The starting design was a 112-residue nanobody directed at a bacterial DUF2479 domain-containing protein. All structures described here were modeled, and the effects on binding are computed estimates that have not been tested experimentally.

Target sequence: MVDRIKLVQNDTGPQIRVVLSDQVTGNPIDLTGATVTLNFREVDGTTALFSRLAFINPEYAPSGIAYIEWEPGDLDVPAGDYEGEIEVVNATGARETIYEKLRFRVREEIA

Starting nanobody: EVQLVESGGGLVQAGGSLRLSCVASGITISNNQLAWYRQPPGNERDWVATIYSSSTWYADSVKGRFTVSRDNAKNTLYLQMNSLEPEDTATYYCWDHRRRIWGQGTLVTVSS

Computed backbone of the complex, before any changes:
Amino acid sequence: MVDRIKLVQNDTGPQIRVVLSDQVTGNPIDLTGATVTLNFREVDGTTALFSRLAFINPEYAPSGIAYIEWEPGDLDVPAGDYEGEIEVVNATGARETIYEKLRFRVREEIA
Amino acid sequence: EVQLVESGGGLVQAGGSLRLSCVASGITISNNQLAWYRQPPGNERDWVATIYSSSTWYADSVKGRFTVSRDNAKNTLYLQMNSLEPEDTATYYCWDHRRRIWGQGTLVTVSS
């Protein structure tokens, strides 16, 4: 069970570190030459509010680790619950959507 | 047109320092994932450093010696290289990850 990542309206933090692994074997997904995208959307939504390209440290790409940081404006959204769907496009162009979604809670900033 | 132009390369003795610049045009670097790569003579391009939103990342071989930074007012990415070693000899390239665009490269030669 993945806890909700707590976010604040209009912030550019925190950095999100994800470890992508094969659900059956538990082995890390090799991210060498891959791109990893977070599609941020409302819970049960069909359309991403925005997409964010993750950073993969090339020297540790076989470890399945990626980092996501927010750009200004990304979290200019109503307070509430959100989810992130991770999409991996590997070095050969094959696309995989990670089954488990990241879960977010956005709260109001103090005005 | 998006363009990245590197400069600041040259010949330097081991132990010395150089600062490379990458001037961007047609894009704003402040919200972009930008990186330095290097290609030693006769070898593949190797990752050196990345500036990603609010974080900087370094290859293990340069950690503690190189610093990547940017100046948003000048739309310029920098690489400060200290304690240079002959193994740092390479053509250094600026890379825009989102647009998959390389600069032309700037040659750094470190003599013993």
């Amino acid at each position: 069970m993945v806890d909700r990542i707590k976010l604040v309206q209009n912030d550019t933090g925190p950095q999100i570190r994800v470890v992508l692994s094969d659900q059956v074997t538990g082995n890390p997904i090799d991210l060498t030459g891959a791109t990893v995208t977070l599609n941020f959307r409302e819970v049960d939504g069909t359309t991403a509010l925005f997409s964010r390209l993750a950073f993969i440290n090339p020297e540790y790409a076989p470890s399945g680790i990626a980092y996501i940081e927010w750009e200004p404006g990304d979290l200019d959204v109503p307070a509430g619950d959100y989810e992130g769907e991770i999409e991996v496009v590997n070095a050969t162009g094959a696309r995989e959507t990670i089954y488990e979604k990241l879960r977010f809670r956005v709260r109001e900033e103090i005005a | 047109e998006v363009q990245l132009v590197e400069s600041g390369g040259g010949l330097v003795q081991a132990g010395g320092s150089l600062r490379l610049s990458c001037v961007a045009s047609g894009i704003t670097i402040s919200n972009n994932q930008l990186a330095w790569y290097r290609q030693p003579p006769g070898n593949e391009r190797d990752w050196v450093a990345t500036i990603y939103s609010s974080s900087t990342w370094y290859a293990d071989s340069v950690k503690g010696r190189f610093t990547v930074s940017r100046d948003n007012a000048k739309n310029t990415l920098y690489l400060q290289m200290n304690s240079l070693e002959p193994e740092d000899t390479a053509t250094y390239y600026c890379w825009d990850h989102r647009r998959r665009i390389w600069g032309q490269g700037t040659l750094v030669t470190v003599s013993s």

Residues are numbered sequentially along each chain, without an antibody numbering scheme. The nanobody sat mainly on CDR2. Its Tyr52 lay against the target's Ala54, Phe55, Ile68 and Glu69 and hydrogen-bonded to the backbone of Leu53 and Glu69. Binder Ser53 bonded to the backbone of target Trp70, while Ser54 and Ser55 bonded to Glu69, the latter also to Gln15.

The binder's Gln33, Trp47, Thr50 and Trp57 surrounded target Phe55, with Trp57 also covering Tyr67. Framework residues Trp47 and Asp60 met the target loop from Asn57 to Tyr60. Binder Asn31 rested on target Glu71, and binder His97 on target Leu53. Each design was built on the best one so far, called the template, and compared with it.

S54Y left the nanobody a stronger predicted binder. The serine had bonded to target Glu69 through both side chain and backbone. Tyrosine kept the backbone bond and laid its ring against the target's Thr12 and Pro72. The added packing apparently outweighed the loss of the side-chain bond and of binder Ser53's bond to Trp70. This design became the template.

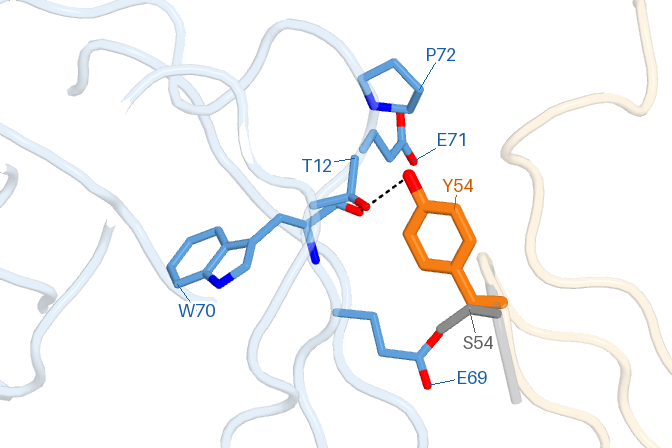
S54Y near target Thr12, Glu69 and Pro72, with the old side chain in gray, the new one in orange and target residues in blue. These views use one predicted model apiece and draw its polar contacts as dashes; the description keeps to bonds found in a majority of the models.

Relative to the template, T50N, Y54G and S55F together seemed to strongly disfavor complex formation, and the model found no reliable placement. The mutations removed the new ring, altered a neighbor of target Phe55 and replaced a hydroxyl bonded to Glu69 with a bulky hydrophobe. Their separate effects could not be told apart.

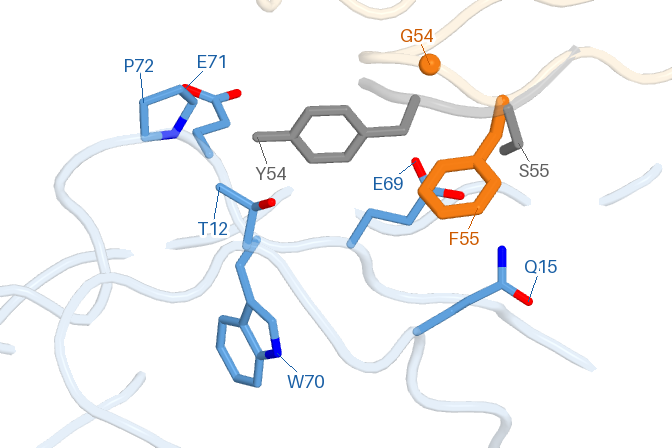
Y54G and S55F laid onto the template's pose, near target Thr12, Gln15, Glu69 and Pro72.

Introducing R100H sharply lowered the predicted affinity and left the binding position uncertain. Arg100, in CDR3, had hydrogen-bonded to target Thr35, which the shorter histidine might not reach. That one bond was a thin explanation for so large an effect.

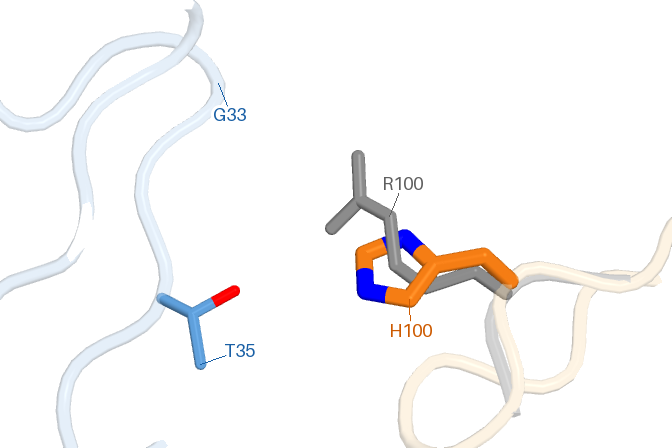
R100H laid onto the template's pose, beside target Gly33 and Thr35.

With S53P, the modeled interface was likely far worse than the template's, and no dependable pose emerged. Ser53 had only grazed the target's Glu69, Trp70 and Glu71, so lost contacts did not account for this. Proline restricts the backbone and may have disturbed CDR2 in this sequence.

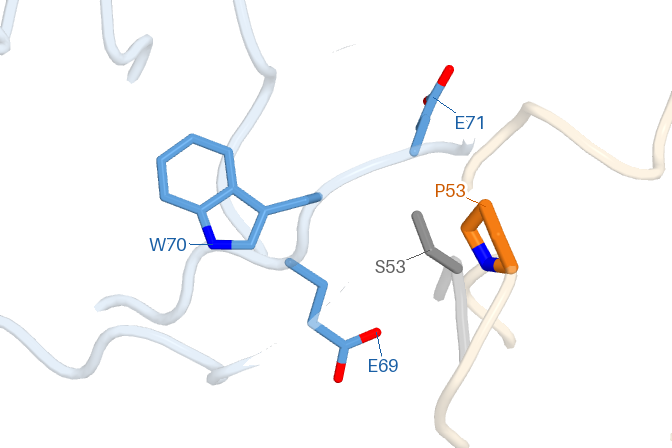
S53P laid onto the template's pose, beside target Glu69, Trp70 and Glu71.

When the binder took on S53P, H97K and R100N together, its predicted engagement was roughly preserved. Pro53 rested on target Glu69, and binder Tyr52 gained a bond to the backbone of Phe55. Lys97 had little of histidine's contact with target Leu53, and Asn100 had no stable partner. Proline at 53 could therefore be accommodated, and the Thr35 bond was not indispensable, though the contacts did not explain why this combination was tolerated. The template was unchanged.

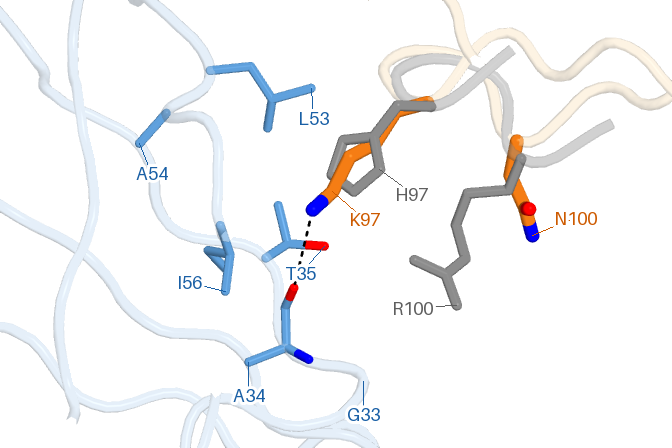
H97K and R100N near target Thr35, Leu53, Ala54 and Ile56.

N31S, Y54G and W57Y left the nanobody a weaker predicted binder. Ser31 hardly reached target Glu71, and Gly54 kept the backbone bond to Glu69 but had nothing to set against Thr12 and Pro72. Tyr57 stayed on target Phe55 and bonded to Gln15 while giving up Tyr67. All three mutations reduced packing, which the new bond apparently did not repay.

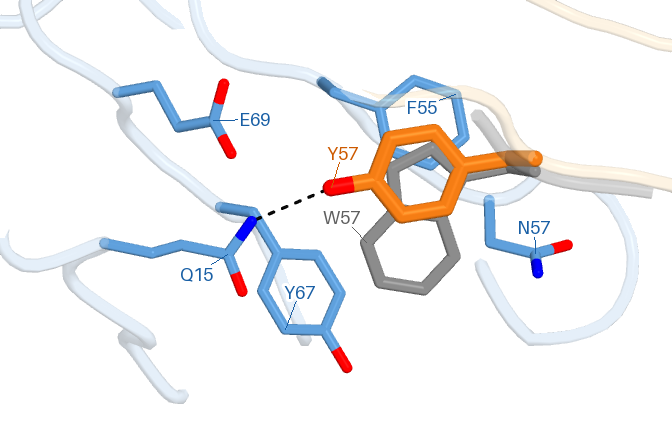
W57Y among target Gln15, Phe55 and Tyr67.

S53I seemed to favor complex formation relative to the template. Where serine had made only glancing contact, isoleucine packed against the target's Glu69, Trp70 and Glu71, and its backbone bonded to Glu69. Binder Asn31 also reached Pro72. Even acidic residues offer nonpolar carbon atoms, and the branched side chain probably filled the space beside them. This design became the template.

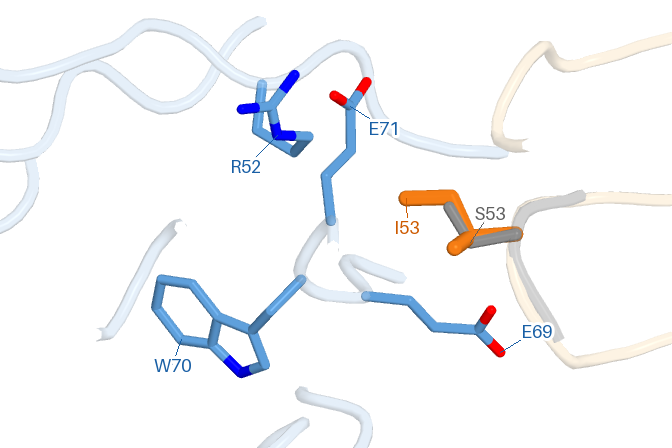
S53I beside target Glu69, Trp70 and Glu71.

Introducing I53E, S55G and A59V greatly lowered the predicted affinity, leaving no credible binding geometry. Glu53 would have brought negative charge between the target's Glu69 and Glu71, and Gly55 lacked the hydroxyl that bonded to Glu69. Either was a plausible cause. Binder Ala59 had only brushed target Glu59, and valine's effect there was unknown.

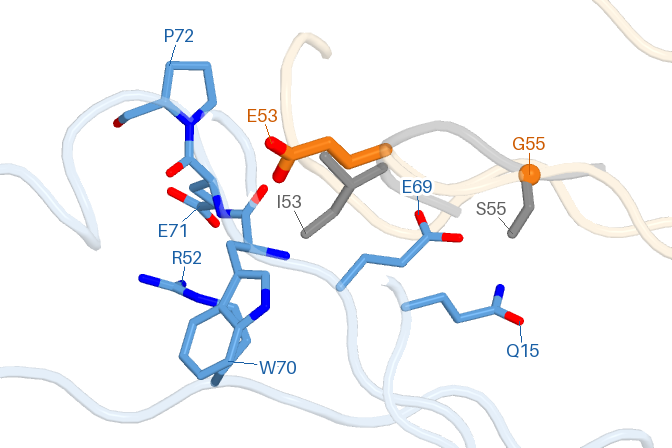
I53E and S55G laid onto the template's pose, near target Gln15, Glu69 and Glu71.

For I53T, Y54W and R98N, the modeled interface was likely about as good as the template's. Thr53 held on to target Glu69 and Glu71 but lost Trp70, and binder Asn31 left Pro72. Trp54 bonded to the backbone of target Thr12 and packed against Gln15 and Glu69. Position 98 stayed at the margin of target Leu53. Gains and losses may have canceled, and the mutations were not kept.

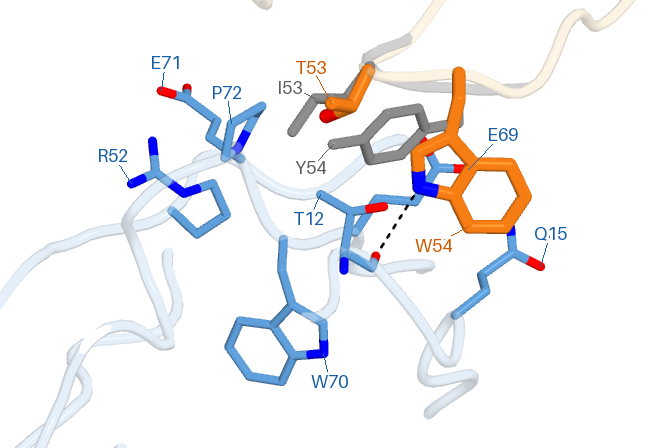
Y54W and I53T near target Thr12, Gln15, Glu69 and Glu71.

With N31L, Y52F and R100H, engagement of the target was predicted to be badly impaired. Tyr52 had bonded to the backbone of the target's Leu53, Tyr67 and Glu69. Phenylalanine, which has no hydroxyl, made none of these bonds and packed only on Phe55 and Glu69. Leu31 and His100 scarcely met the target, and binder Ile53 lost its packing on Glu69 and Trp70. The damage was too widespread to assign to one mutation.

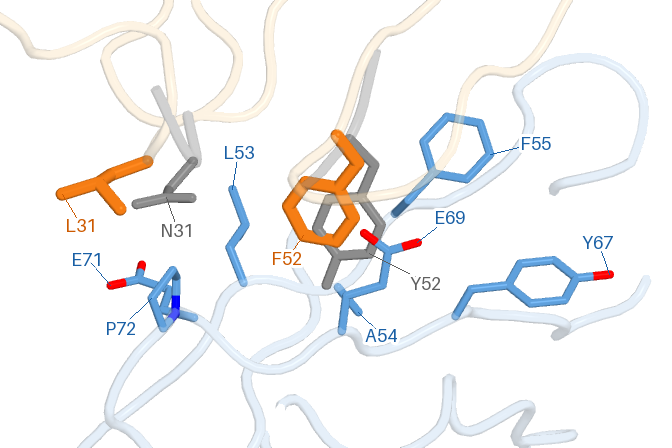
Y52F and N31L near target Leu53, Phe55, Glu69 and Glu71.

S55F alone left the nanobody a much weaker predicted binder, with no well-defined pose. Ser55 had held target Glu69 through its backbone and its hydroxyl. A phenyl ring cannot replace that side-chain bond and was probably too large for the site.

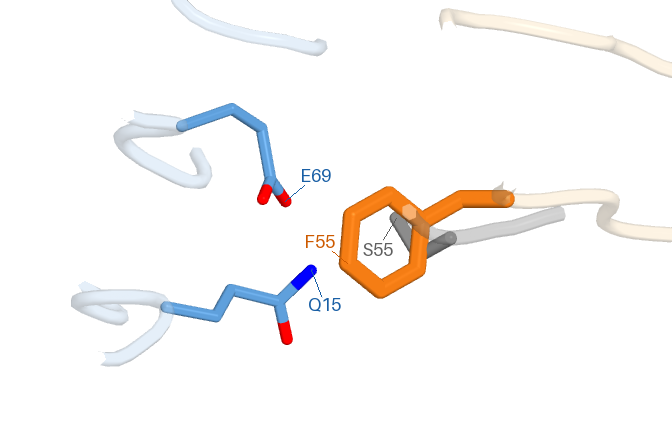
S55F beside target Gln15 and Glu69.

T50F, Y52F and S55M seemed to strongly disfavor complex formation, and the binder could not be placed reliably. The design lost the hydroxyls at 52 and 55, both positions that had hydrogen-bonded to the target. It also put a large ring where Thr50 had fitted against target Phe55. Lost bonds and crowding could both have contributed.

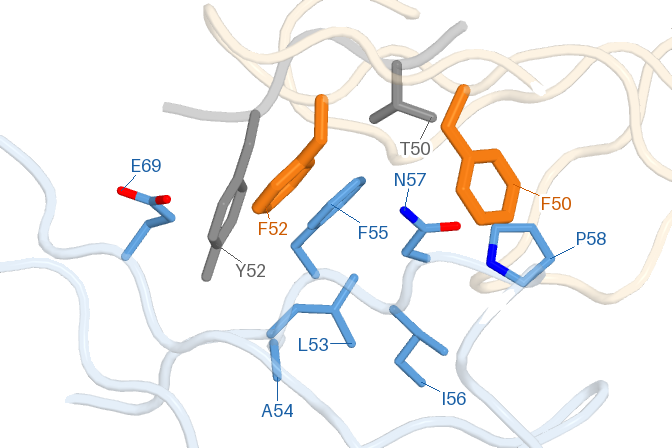
Y52F and T50F laid onto the template's pose, near target Leu53, Phe55 and Glu69.

Introducing Y54W, H97F and R99N raised the predicted affinity. Trp54 kept tyrosine's contacts with the target's Thr12 and Glu69, reached Pro72 and added a bond to the backbone of Trp70. Phe97 lay on target Leu53 as histidine had, offering the leucine a more hydrophobic partner. Position 99 had no lasting contact before or after. Binder Asn31 lost Pro72, and Asp60 lost its bond to target Tyr60.

The visible gains were at Trp54, but its earlier appearance in a neutral design argued against crediting it alone. All three mutations passed into the template.

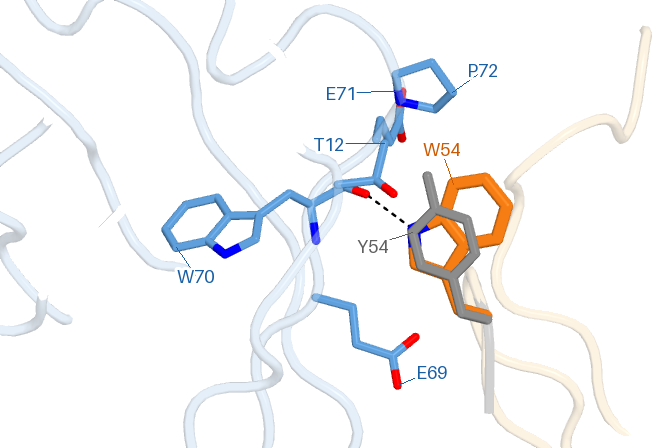
Y54W among target Thr12, Glu69, Trp70 and Pro72.

For N31V, W57M and F97I, the modeled interface was likely far worse than the template's. Met57 still met the target's Phe55 and Tyr67 and added Asn57, but Val31 and Ile97 drew away from Glu71 and Leu53. Binder Tyr52 lost its packing on Leu53 and Ile68 and its bond to Glu69. New contacts from binder Ser55 to Gln15 and Phe55 apparently could not offset this loosening.

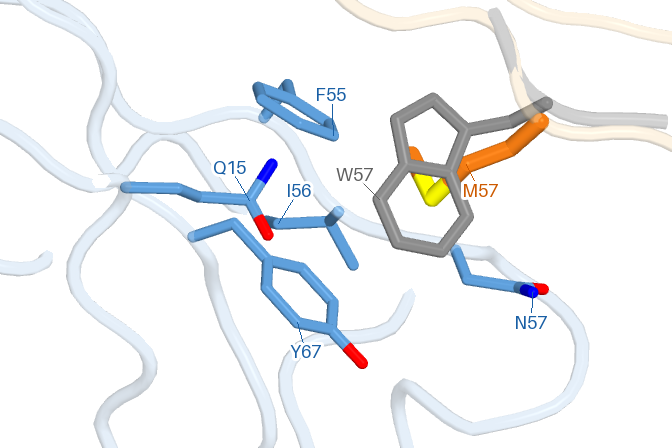
W57M near target Phe55, Asn57 and Tyr67.

When the binder took on W57V, its predicted engagement was severely impaired and its position became unclear. The broad indole of Trp57 had spanned the target's Phe55 and Tyr67. Valine is also hydrophobic but was probably too short to cover both rings.

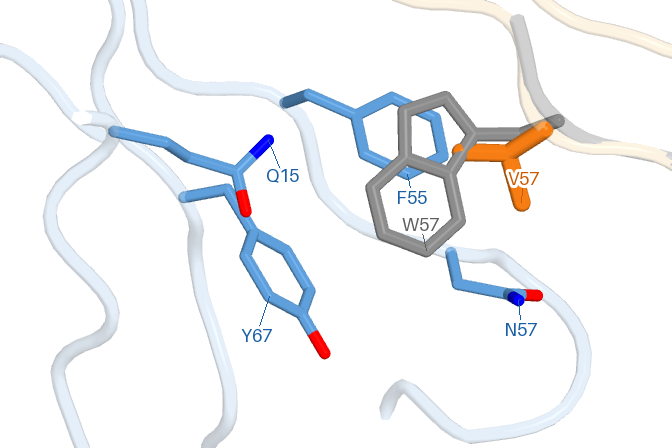
W57V laid onto the template's pose, near target Phe55 and Tyr67.

W57D left the nanobody a far weaker predicted binder. Aspartate bonded to target Asn57 but gave up both aromatic partners. Binder Tyr52 lost its hold on Tyr67 and Ile68, and Gln33 shifted its bond from the backbone of target Ala54 to that of Ile56. Trp57 thus appeared to help seat its neighbors as well as bury surface itself.

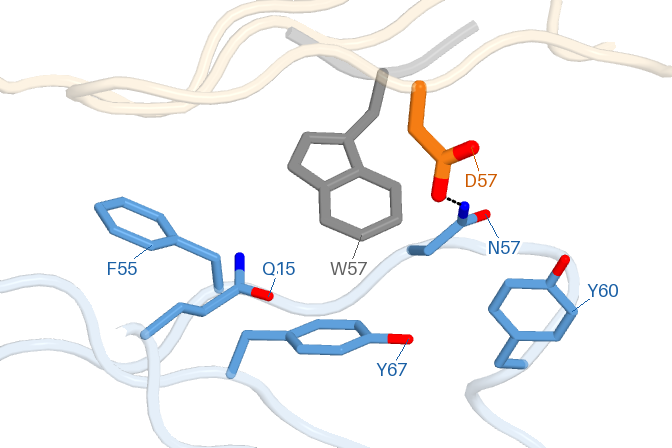
W57D near target Phe55, Asn57 and Tyr67.

Relative to the template, Y52F, I53L and R98Y seemed to strongly disfavor complex formation, and no trustworthy pose was found. The design again removed the Tyr52 hydroxyl and reshaped the side chain against target Trp70. It also removed Arg98, which in this template formed a salt bridge with target Glu71 despite lying near the like-charged Arg52. Any of these could have mattered.

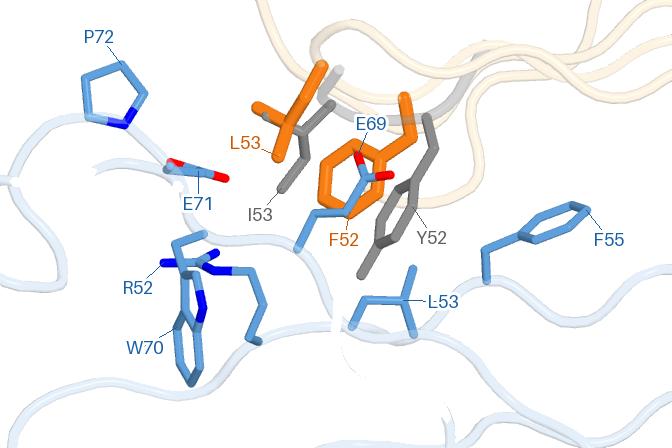
Y52F and I53L laid onto the template's pose, near target Leu53, Phe55, Glu69 and Trp70.

Introducing I53M, W54P and F97H steeply lowered the predicted affinity. Met53 traded target Trp70 for Pro72 and lost the backbone bond to Glu69. Pro54, with neither an indole nor a backbone NH, kept only a faint contact with Glu69. His97 stayed on target Leu53, but binder Tyr52 no longer packed against Leu53, Ala54 or Phe55. New bonds to the target's Gln15 and Tyr60 seemed poor compensation for a weakened CDR2.

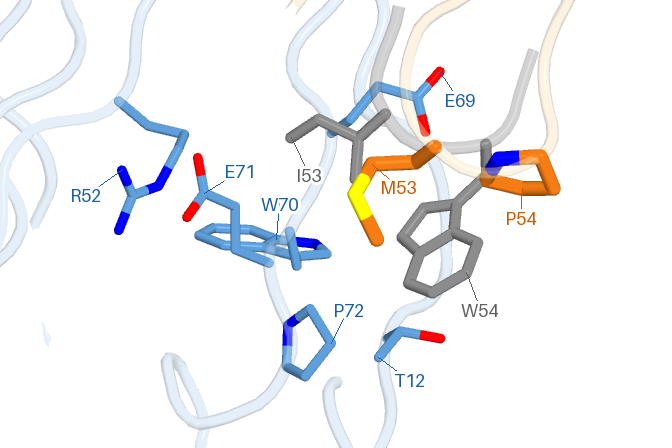
I53M and W54P near target Thr12, Glu69, Trp70 and Pro72.

With Q33K, I53G and W57Y, the modeled interface was likely much worse than the template's, and the pose was unresolved. Gln33 had bonded to the backbone of target Ala54 and packed on Phe55, where lysine would bring a charge. Glycine removed the side chain at 53, and tyrosine offered a smaller ring at 57. Their shares in the result were unknown.

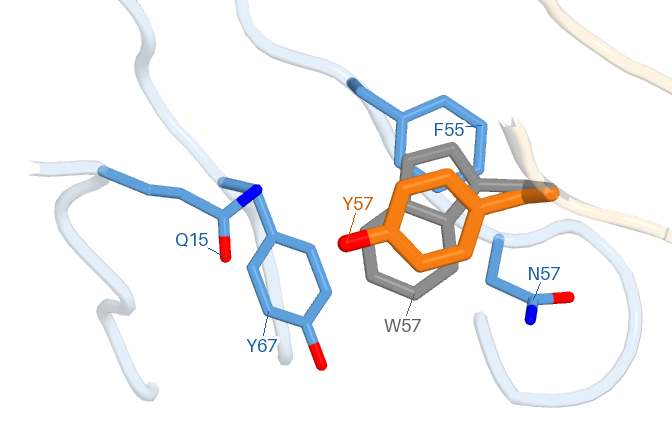
W57Y laid onto the template's pose, near target Gln15, Phe55 and Tyr67.

The best design overall was the one that had added Y54W, H97F and R99N. It differed from the start by S53I, S54W, H97F and R99N, had a confidently modeled interface and was predicted to bind far better.

Final nanobody: EVQLVESGGGLVQAGGSLRLSCVASGITISNNQLAWYRQPPGNERDWVATIYIWSTWYADSVKGRFTVSRDNAKNTLYLQMNSLEPEDTATYYCWDFRNRIWGQGTLVTVSS

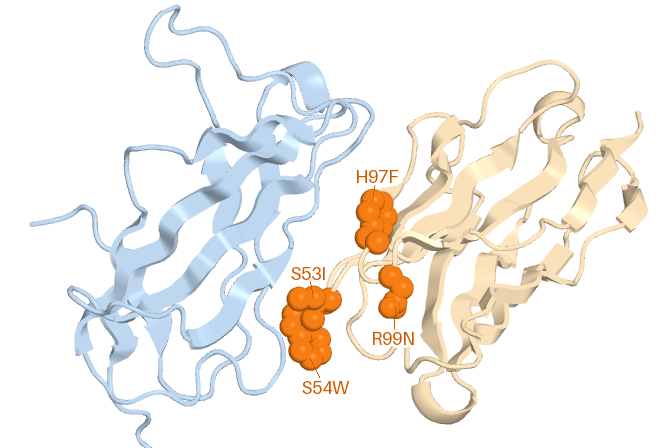
The whole final complex, with the target in pale blue, the binder in pale orange and the side chains that differ from the start as orange spheres.

For this target, the predictions favored a CDR2 that combined hydrogen bonds to Glu69 and the nearby backbone with broad packing. At binder position 53 they favored branched, hydrophobic isoleucine against target Glu69 through Glu71. At 54 they favored a large aromatic reaching Thr12 and Pro72, and at 55 a small serine bonded to Glu69. Tyr52 supplied both a ring and backbone-directed hydrogen bonds, while Trp57 covered the target's Phe55 and Tyr67. Around this core, binder Gln33 and Thr50 flanked Phe55, Trp47 lay on the loop from Asn57 to Glu59, Phe97 rested on Leu53, and Asn31 and Arg98 met Glu71.

The clearest things to avoid, according to single mutations, were a bulky ring at 55 and a small or acidic residue at 57. Proline at 53 and histidine at 100 also fared badly alone, although the proline was tolerated in one combination. Phenylalanine at 52, glycine or proline at 54, and glycine or glutamate at 53 appeared only alongside other mutations, always in designs predicted to bind less well.